# Reading a nanobody interface on ribosomal protein bL21

An aspartate sits on a strand of bacterial large ribosomal subunit protein bL21, offering a negative charge next to a valine, a lysine and a glutamine. Together with both ends of the chain and nearby loops, these residues form the site approached by our binder, a 125-residue nanobody. Every structure and outcome here comes from computation, and no affinity has been measured.

The target sequence: MYAIIETGGKQYRVSPGDVVEVEKLPQEEGAPVTFDRVLLVADGEKVQVGNPFLPGVTVKGTLLGQIKGKKIIVFKYRAKTNYRRKKGHRQRLSRVRIESIEG

The starting nanobody: EVQLVESGGGLVQPGGSLRLSCAASGFTFNVAAMAWFRQAPGKEREGVSGIRILSGSTYYADSVKGRFTISSDNAKNTVYLQMNSLRPEDTAVYYCARLRTLNKDLLSASYVAYWGKGTLVTVSS

A model of the two together, with the target as the first chain:
């Protein structure tokens, strides 16, 4: 059994017991996490797809830690001034253990 | 609001049959996990049978395997328990339940989110 969740503008395939790294969440370490934007649930070969989300379906997890991801380069451009700036960023992520799919 | 309405209980002779129905509303039935529990006088409530609606996967307590069949009619949002070869020890109040979780033991009361009111089944000569 797995679900597809959406958080932080990205989609993740999750199964109970997985540890996933998602866009930074505000919770403290050890706190429960609920993902309520569930696009799809699969049980064996059967799949239920949402429109776009499955109402009343959630994925529960435990926040394990806040981490920094791979460094990325972001270009900033201002059309009116023709100004261009190169800036490095680190994507902030949260490690979450997936506990259950709930419906 | 979530509602679970059981029907079909009654008095039946040993060796007889009954079919219980549970009409469900107020949630997304197609992805739900549903179960039947029972409570005999002086005993704890125990899981009887469970079903994950999406896959149609079914689960049974050892005491009812081969005698009871759980099924669903997804168009009617209804779960059934066909009880055959009934014994006096099957006498109990039978409860329809909706599980909170889809991936845990469907026969564990600790994962039940909503209970029906129950329907009495009496197996006696």

Numbering runs sequentially along each chain, with no antibody scheme. Of the nanobody's three binding loops, CDR1 lies near the target's Pro55 and Gln48, CDR2 faces the aspartate, Asp43, and CDR3 runs along the target's final residues, Ser100 to Gly103. Each variant makes one swap in the binder and is compared with the reference, the best design so far.

## 1. Asn103→Arg

What does Asn103→Arg do in CDR3? The variant is predicted to bind much more weakly. The asparagine rests against the target's Pro16 and Ser100 and hydrogen-bonds to the backbone of its Ile101. With arginine, no reliable bound arrangement emerges, perhaps because a long, positive side chain cannot fit so close to the target's backbone.

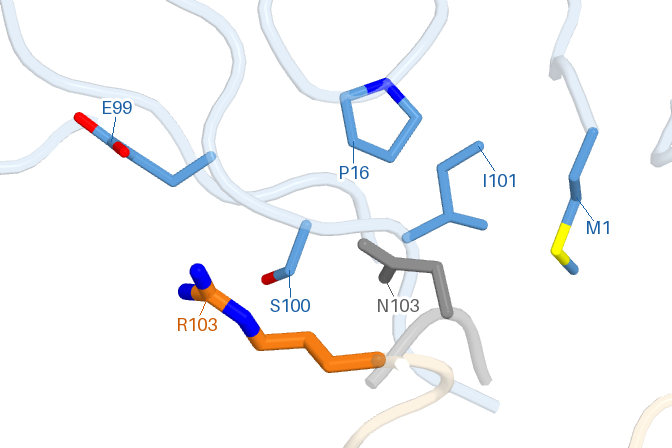
Asn103→Arg, with the old side chain in gray, the new in orange, and target residues including Pro16, Ser100 and Ile101 in blue. Here and below, any dashes link polar atoms that lie close in one sampled model; the text follows the consensus of the predictions, so the two can differ.

## 2. Asn103→Val

And Asn103→Val, at the same position? Predicted binding is again far weaker, and the complex cannot be placed with confidence. Valine is compact, so excess length cannot explain both results. It is branched and has no polar group, which suggests that shape and hydrogen bonding matter here.

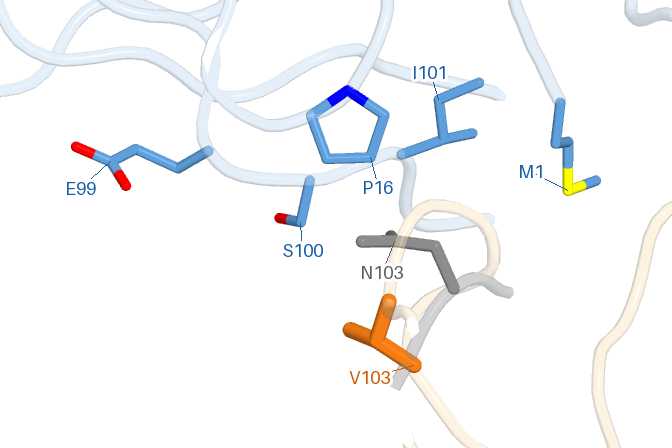
Asn103→Val beside the target's Pro16, Ser100 and Ile101.

## 3. Leu54→Phe

Turning to CDR2, how does Leu54→Phe fare? This variant is predicted to bind more weakly. The binder's leucine nestles among the target's Val41, Asp43, Lys46, Val47 and Gln48, whereas phenylalanine loses Lys46 and Val47. Its neighbors adjust: binder Val31 trades the target's Gln48 for Val57, and binder Ser57 gains a hydrogen bond to Asp43. The flat ring probably fits this patch less snugly.

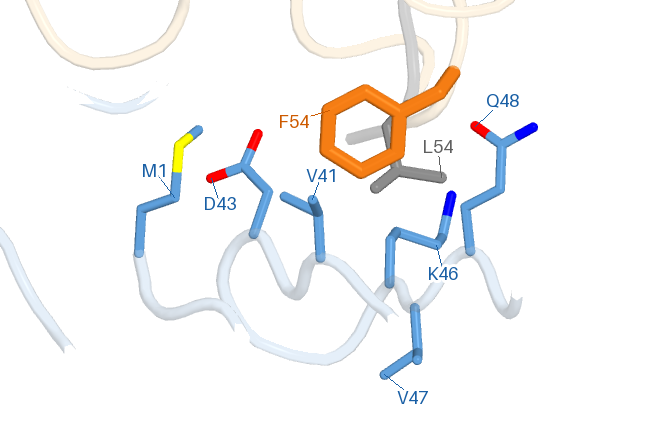
Leu54→Phe among the target's Val41, Asp43, Lys46, Val47 and Gln48.

## 4. Thr28→Val

What follows from Thr28→Val in CDR1? Predicted binding is essentially unchanged, and the reference stays. Threonine hydrogen-bonds to the backbone of the target's Pro55, while the similarly shaped valine simply leans on that proline. Nonpolar contact appears to be a fair exchange for the bond.

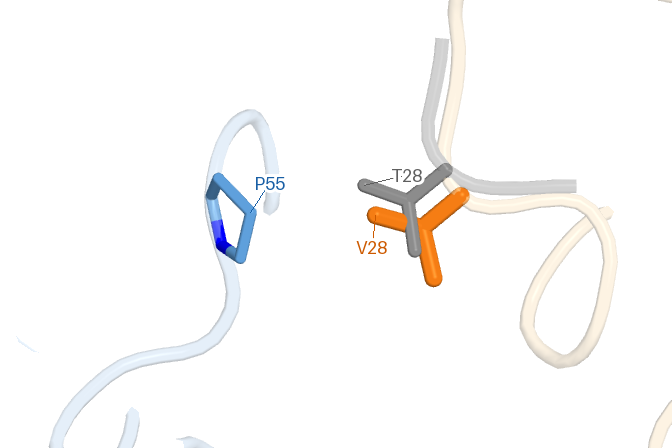
Thr28→Val next to the target's Pro55.

## 5. Arg98→Lys

At the base of CDR3, what does Arg98→Lys bring? The variant is predicted to bind more tightly and becomes the reference. Both side chains hydrogen-bond to the backbone of the target's Gly103, so the contacts do not explain the gain. Lysine's smaller charged tip may sit more comfortably at the end of the target chain.

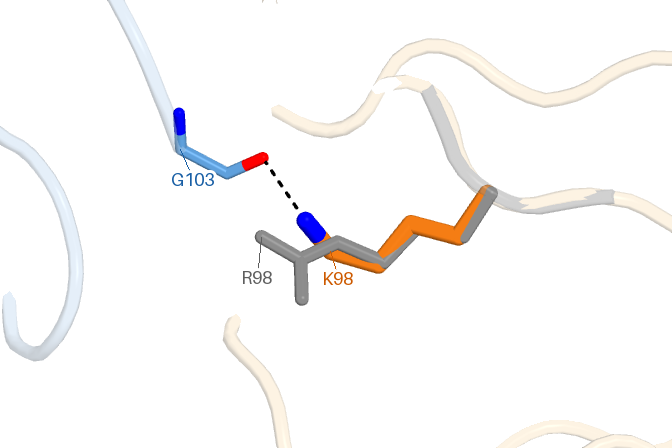
Arg98→Lys with the target's Gly103.

## 6. Leu54→Arg

With Lys98 carried forward, how does Leu54→Arg compare? It is predicted to bind far more weakly. Leucine's fit across the patch from Val41 to Gln48 gives way to a complex with no dependable arrangement. The target's Asp43 might seem a partner for arginine, but its Lys46 is close too, and its valines are likely poor company for a charge.

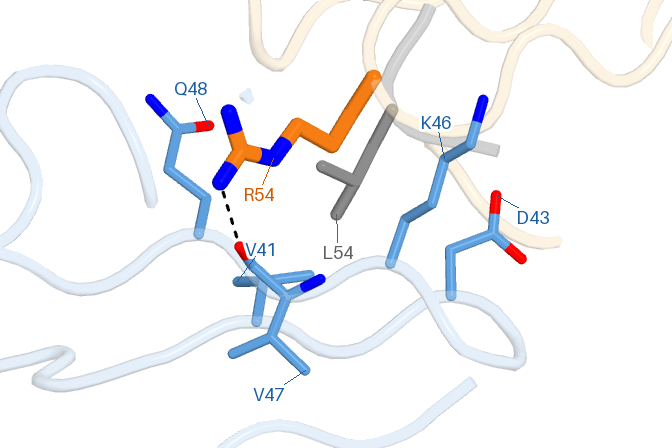
Leu54→Arg with the target's Val41, Asp43, Lys46, Val47 and Gln48.

## 7. Asn103→Gln

What happens when Asn103→Gln lengthens the side chain by one carbon? The prediction is weaker binding. Glutamine still touches the target's Pro16 and Ser100, but the hydrogen bond to the Ile101 backbone disappears. Since the amide group is the same, the likely difference is reach: it now overshoots its partner.

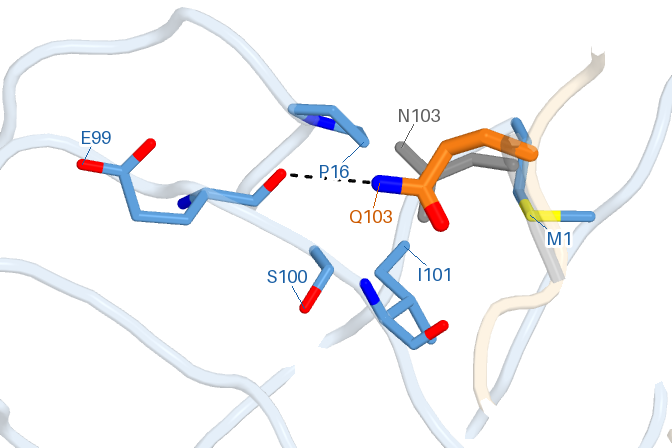
Asn103→Gln near the target's Pro16, Ser100 and Ile101.

## 8. Leu54→Gly

What if Leu54→Gly removes that side chain altogether? Much weaker binding is predicted. Of the patch that leucine covers, glycine only grazes the target's Gln48. CDR1 also changes its contacts, with binder Asn30 gaining a backbone hydrogen bond to Gln48 and Thr28 losing its bond to the target's Pro55. Taken with phenylalanine and arginine, this points to a need for a medium-sized aliphatic side chain.

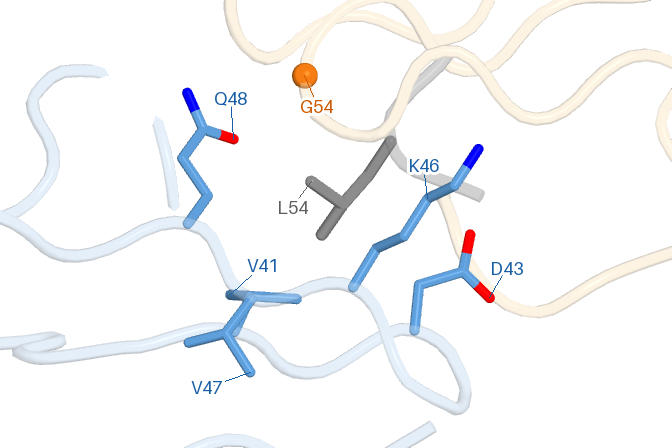
Leu54→Gly with the target's Val41, Asp43, Lys46, Val47 and Gln48.

## 9. Leu102→Phe

In the middle of CDR3, what is the effect of Leu102→Phe? The variant is predicted to bind more weakly. Leucine lies against the target's Met1 and Ile101, and its backbone hydrogen-bonds to that of Ile101. Phenylalanine keeps all this and also reaches the target's Glu102 and Gly103. The contacts alone do not account for the loss, so touching more residues is no guarantee of a better fit.

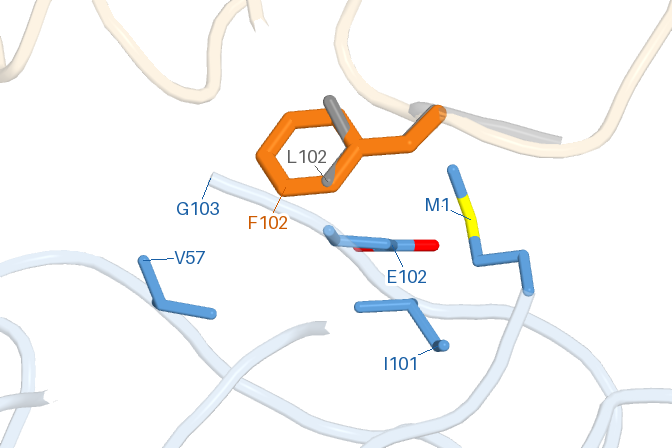
Leu102→Phe with the target's Met1, Ile101, Glu102 and Gly103.

## 10. Ser55→Asp

Back in CDR2, where does Ser55→Asp lead? To far weaker predicted binding. Serine hydrogen-bonds to the target's Asp43, and the swap replaces that bond with two negative charges side by side. Binder Arg52 also loses its salt bridge to Asp43. Repulsion probably unsettles the whole group, and a new contact with the target's Lys46 does not make up for it.

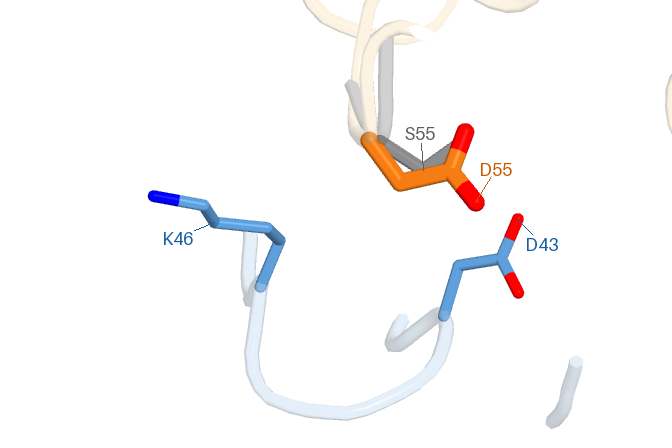
Ser55→Asp beside the target's Asp43 and Lys46.

## 11. Arg100→Lys

How does CDR3 respond to Arg100→Lys? Predicted binding stays about level, so arginine remains. It forms a salt bridge with the target's Glu102 and a backbone-to-backbone hydrogen bond with Gly103, while lysine only brushes these residues. Meanwhile binder Thr101 gains contact with the target's Ser100, and binder Asn103 bonds to the Glu99 backbone. These gains may offset the losses.

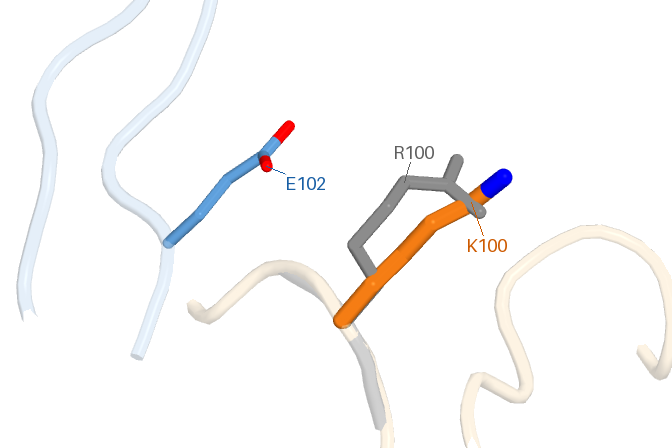
Arg100→Lys next to the target's Glu102.

## 12. Thr28→Met

Returning to CDR1, what comes of Thr28→Met? This variant is predicted to bind more tightly and takes over as the reference. Like valine, methionine gives up the hydrogen bond and rests on the target's Pro55, but it also extends to the target's Leu54. That longer nonpolar reach plausibly explains the gain.

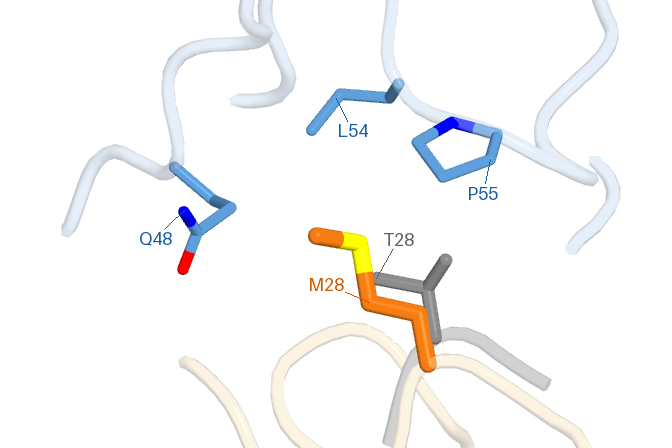
Thr28→Met with the target's Gln48, Leu54 and Pro55.

## 13. Leu102→Trp

With Met28 and Lys98 in place, what does Leu102→Trp do? It weakens predicted binding. Tryptophan keeps leucine's contacts with the target's Met1 and Ile101, including the backbone bond, and adds Val41. As with phenylalanine, extra contact brings no benefit. A bulky ring may be awkward here, although the contacts do not show why.

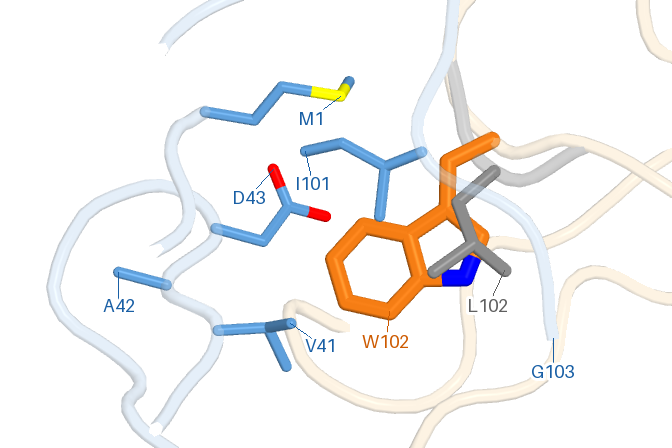
Leu102→Trp with the target's Met1, Val41 and Ile101.

## 14. Thr101→Ile

One position earlier, how does Thr101→Ile fare? The prediction shows no clear change, and threonine is kept. Either side chain lies against the target's Glu102, so the hydroxyl seems dispensable. Nearby, binder Leu102 picks up contact with Glu102, while binder Arg52 leaves the target's Met1 and binder Lys104 loses a hydrogen bond to the Glu99 backbone.

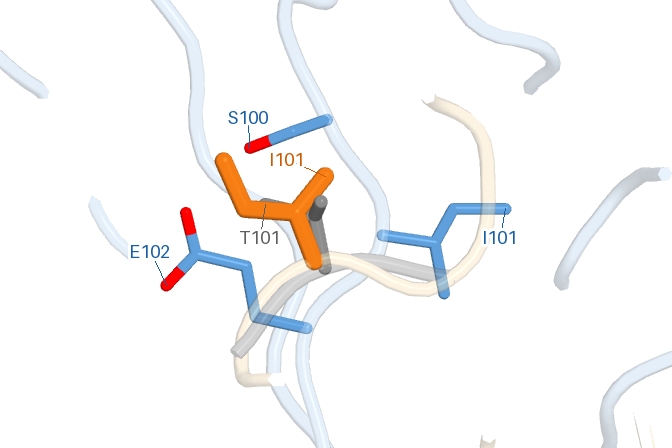
Thr101→Ile alongside the target's Ser100, Ile101 and Glu102.

## 15. Leu102→Ser

What about a small polar residue, as in Leu102→Ser? The variant is predicted to bind more weakly. Serine still touches the target's Met1 but loses both the packing and the backbone bond with Ile101, to which binder Thr101 now hydrogen-bonds. Leucine's nonpolar bulk probably helps hold the two backbones in register.

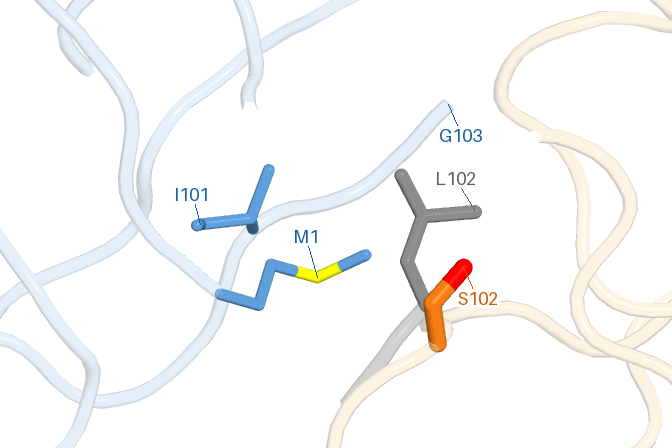
Leu102→Ser with the target's Met1, Ile101 and Gly103.

## 16. Leu102→Arg

And a charged one, Leu102→Arg? Predicted binding falls sharply, and no trustworthy complex is obtained. There are thus no new contacts to read, but putting a charge against the target's nonpolar Met1 and Ile101 side chains would likely be costly. Leucine stays.

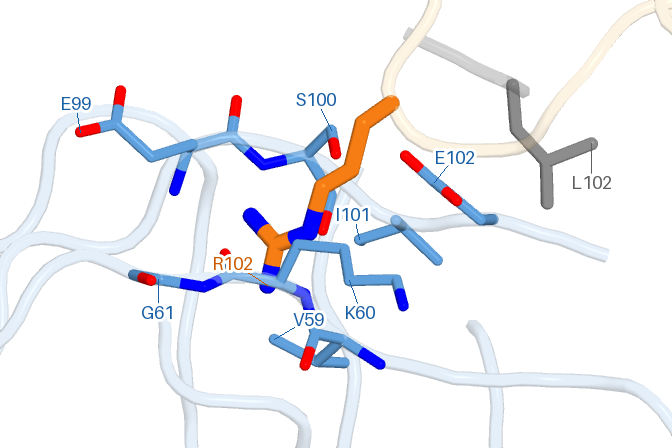
Leu102→Arg, with the variant laid onto the earlier design's pose, near the target's Glu99, Ser100, Ile101 and Glu102.

## 17. Lys98→Ser

What happens at the base of CDR3 with Lys98→Ser? The variant is predicted to bind much more weakly. Lysine hydrogen-bonds to the backbone of the target's Gly103, whereas serine makes no lasting contact with the target. Arginine and lysine both supply length and positive charge, which would suit the carboxylate at a chain's end. Serine has neither.

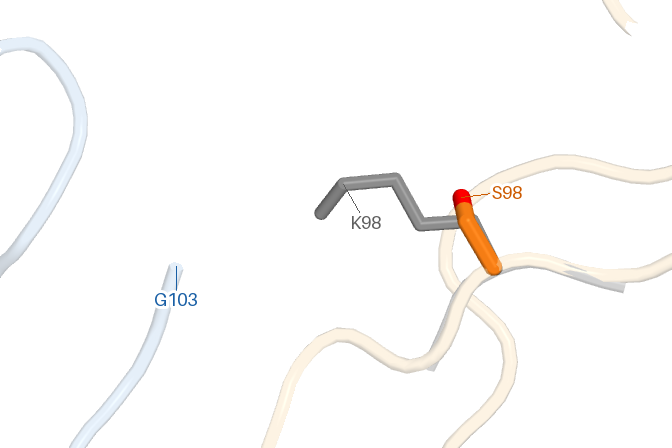
Lys98→Ser with the target's Gly103.

## 18. Asn103→Asp

How does Asn103→Asp, a change of charge at nearly constant shape, compare? Tighter binding is predicted, and the variant becomes the reference. Aspartate keeps the contacts with the target's Pro16 and Ser100 and the hydrogen bond to the Ile101 backbone. Binder Leu102 gains contact with the target's Glu102 and binder Lys104 with Ser100, while Arg52 leaves Met1. A carboxylate may accept the backbone hydrogen bond more strongly, at the same reach that glutamine exceeds.

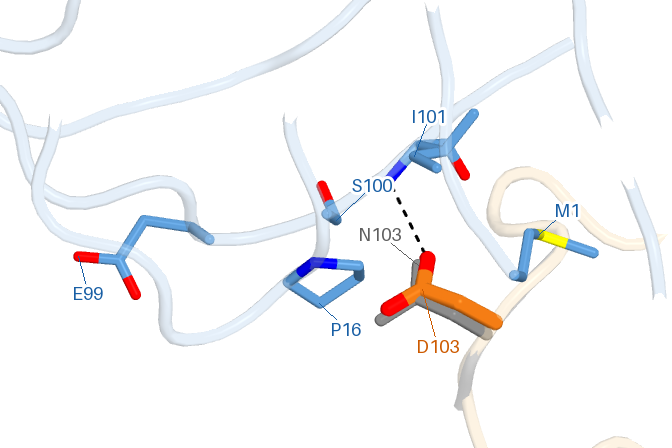
Asn103→Asp beside the target's Pro16, Ser100 and Ile101.

## What this target wants from a binder

The best design combines Thr28→Met/Arg98→Lys/Asn103→Asp. It is predicted to bind much more tightly than the starting nanobody, with a confidently modelled interface.

Its sequence: EVQLVESGGGLVQPGGSLRLSCAASGFMFNVAAMAWFRQAPGKEREGVSGIRILSGSTYYADSVKGRFTISSDNAKNTVYLQMNSLRPEDTAVYYCAKLRTLDKDLLSASYVAYWGKGTLVTVSS

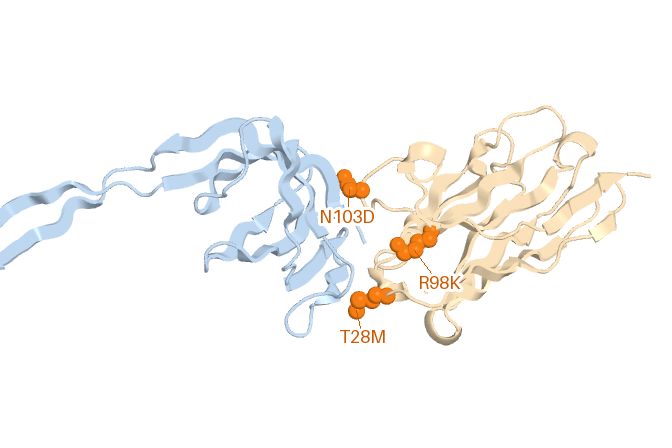
The final complex, with the target in pale blue, the binder in pale orange, and the side chains that differ from the start as orange spheres.

Along the target's final residues, the predictions favor lysine at binder position 98 to reach Gly103, leucine at 102 against Met1 and Ile101, and a short hydrogen-bond acceptor at 103, with aspartate ahead of asparagine. Binder positions 100 and 101 tolerate the swaps tried.

Around the target's Asp43, the predictions favor keeping the binder's Leu54, along with Ser55 and Arg52 as partners for the negative charge, although Arg52 itself is never varied. At binder position 28, they favor a long nonpolar side chain that spans the target's Leu54 and Pro55.

They disfavor aromatic rings, arginine or very small residues in place of the binder's Leu54 and Leu102, a negative charge at 55, a short neutral side chain at 98, and longer or nonpolar side chains at 103.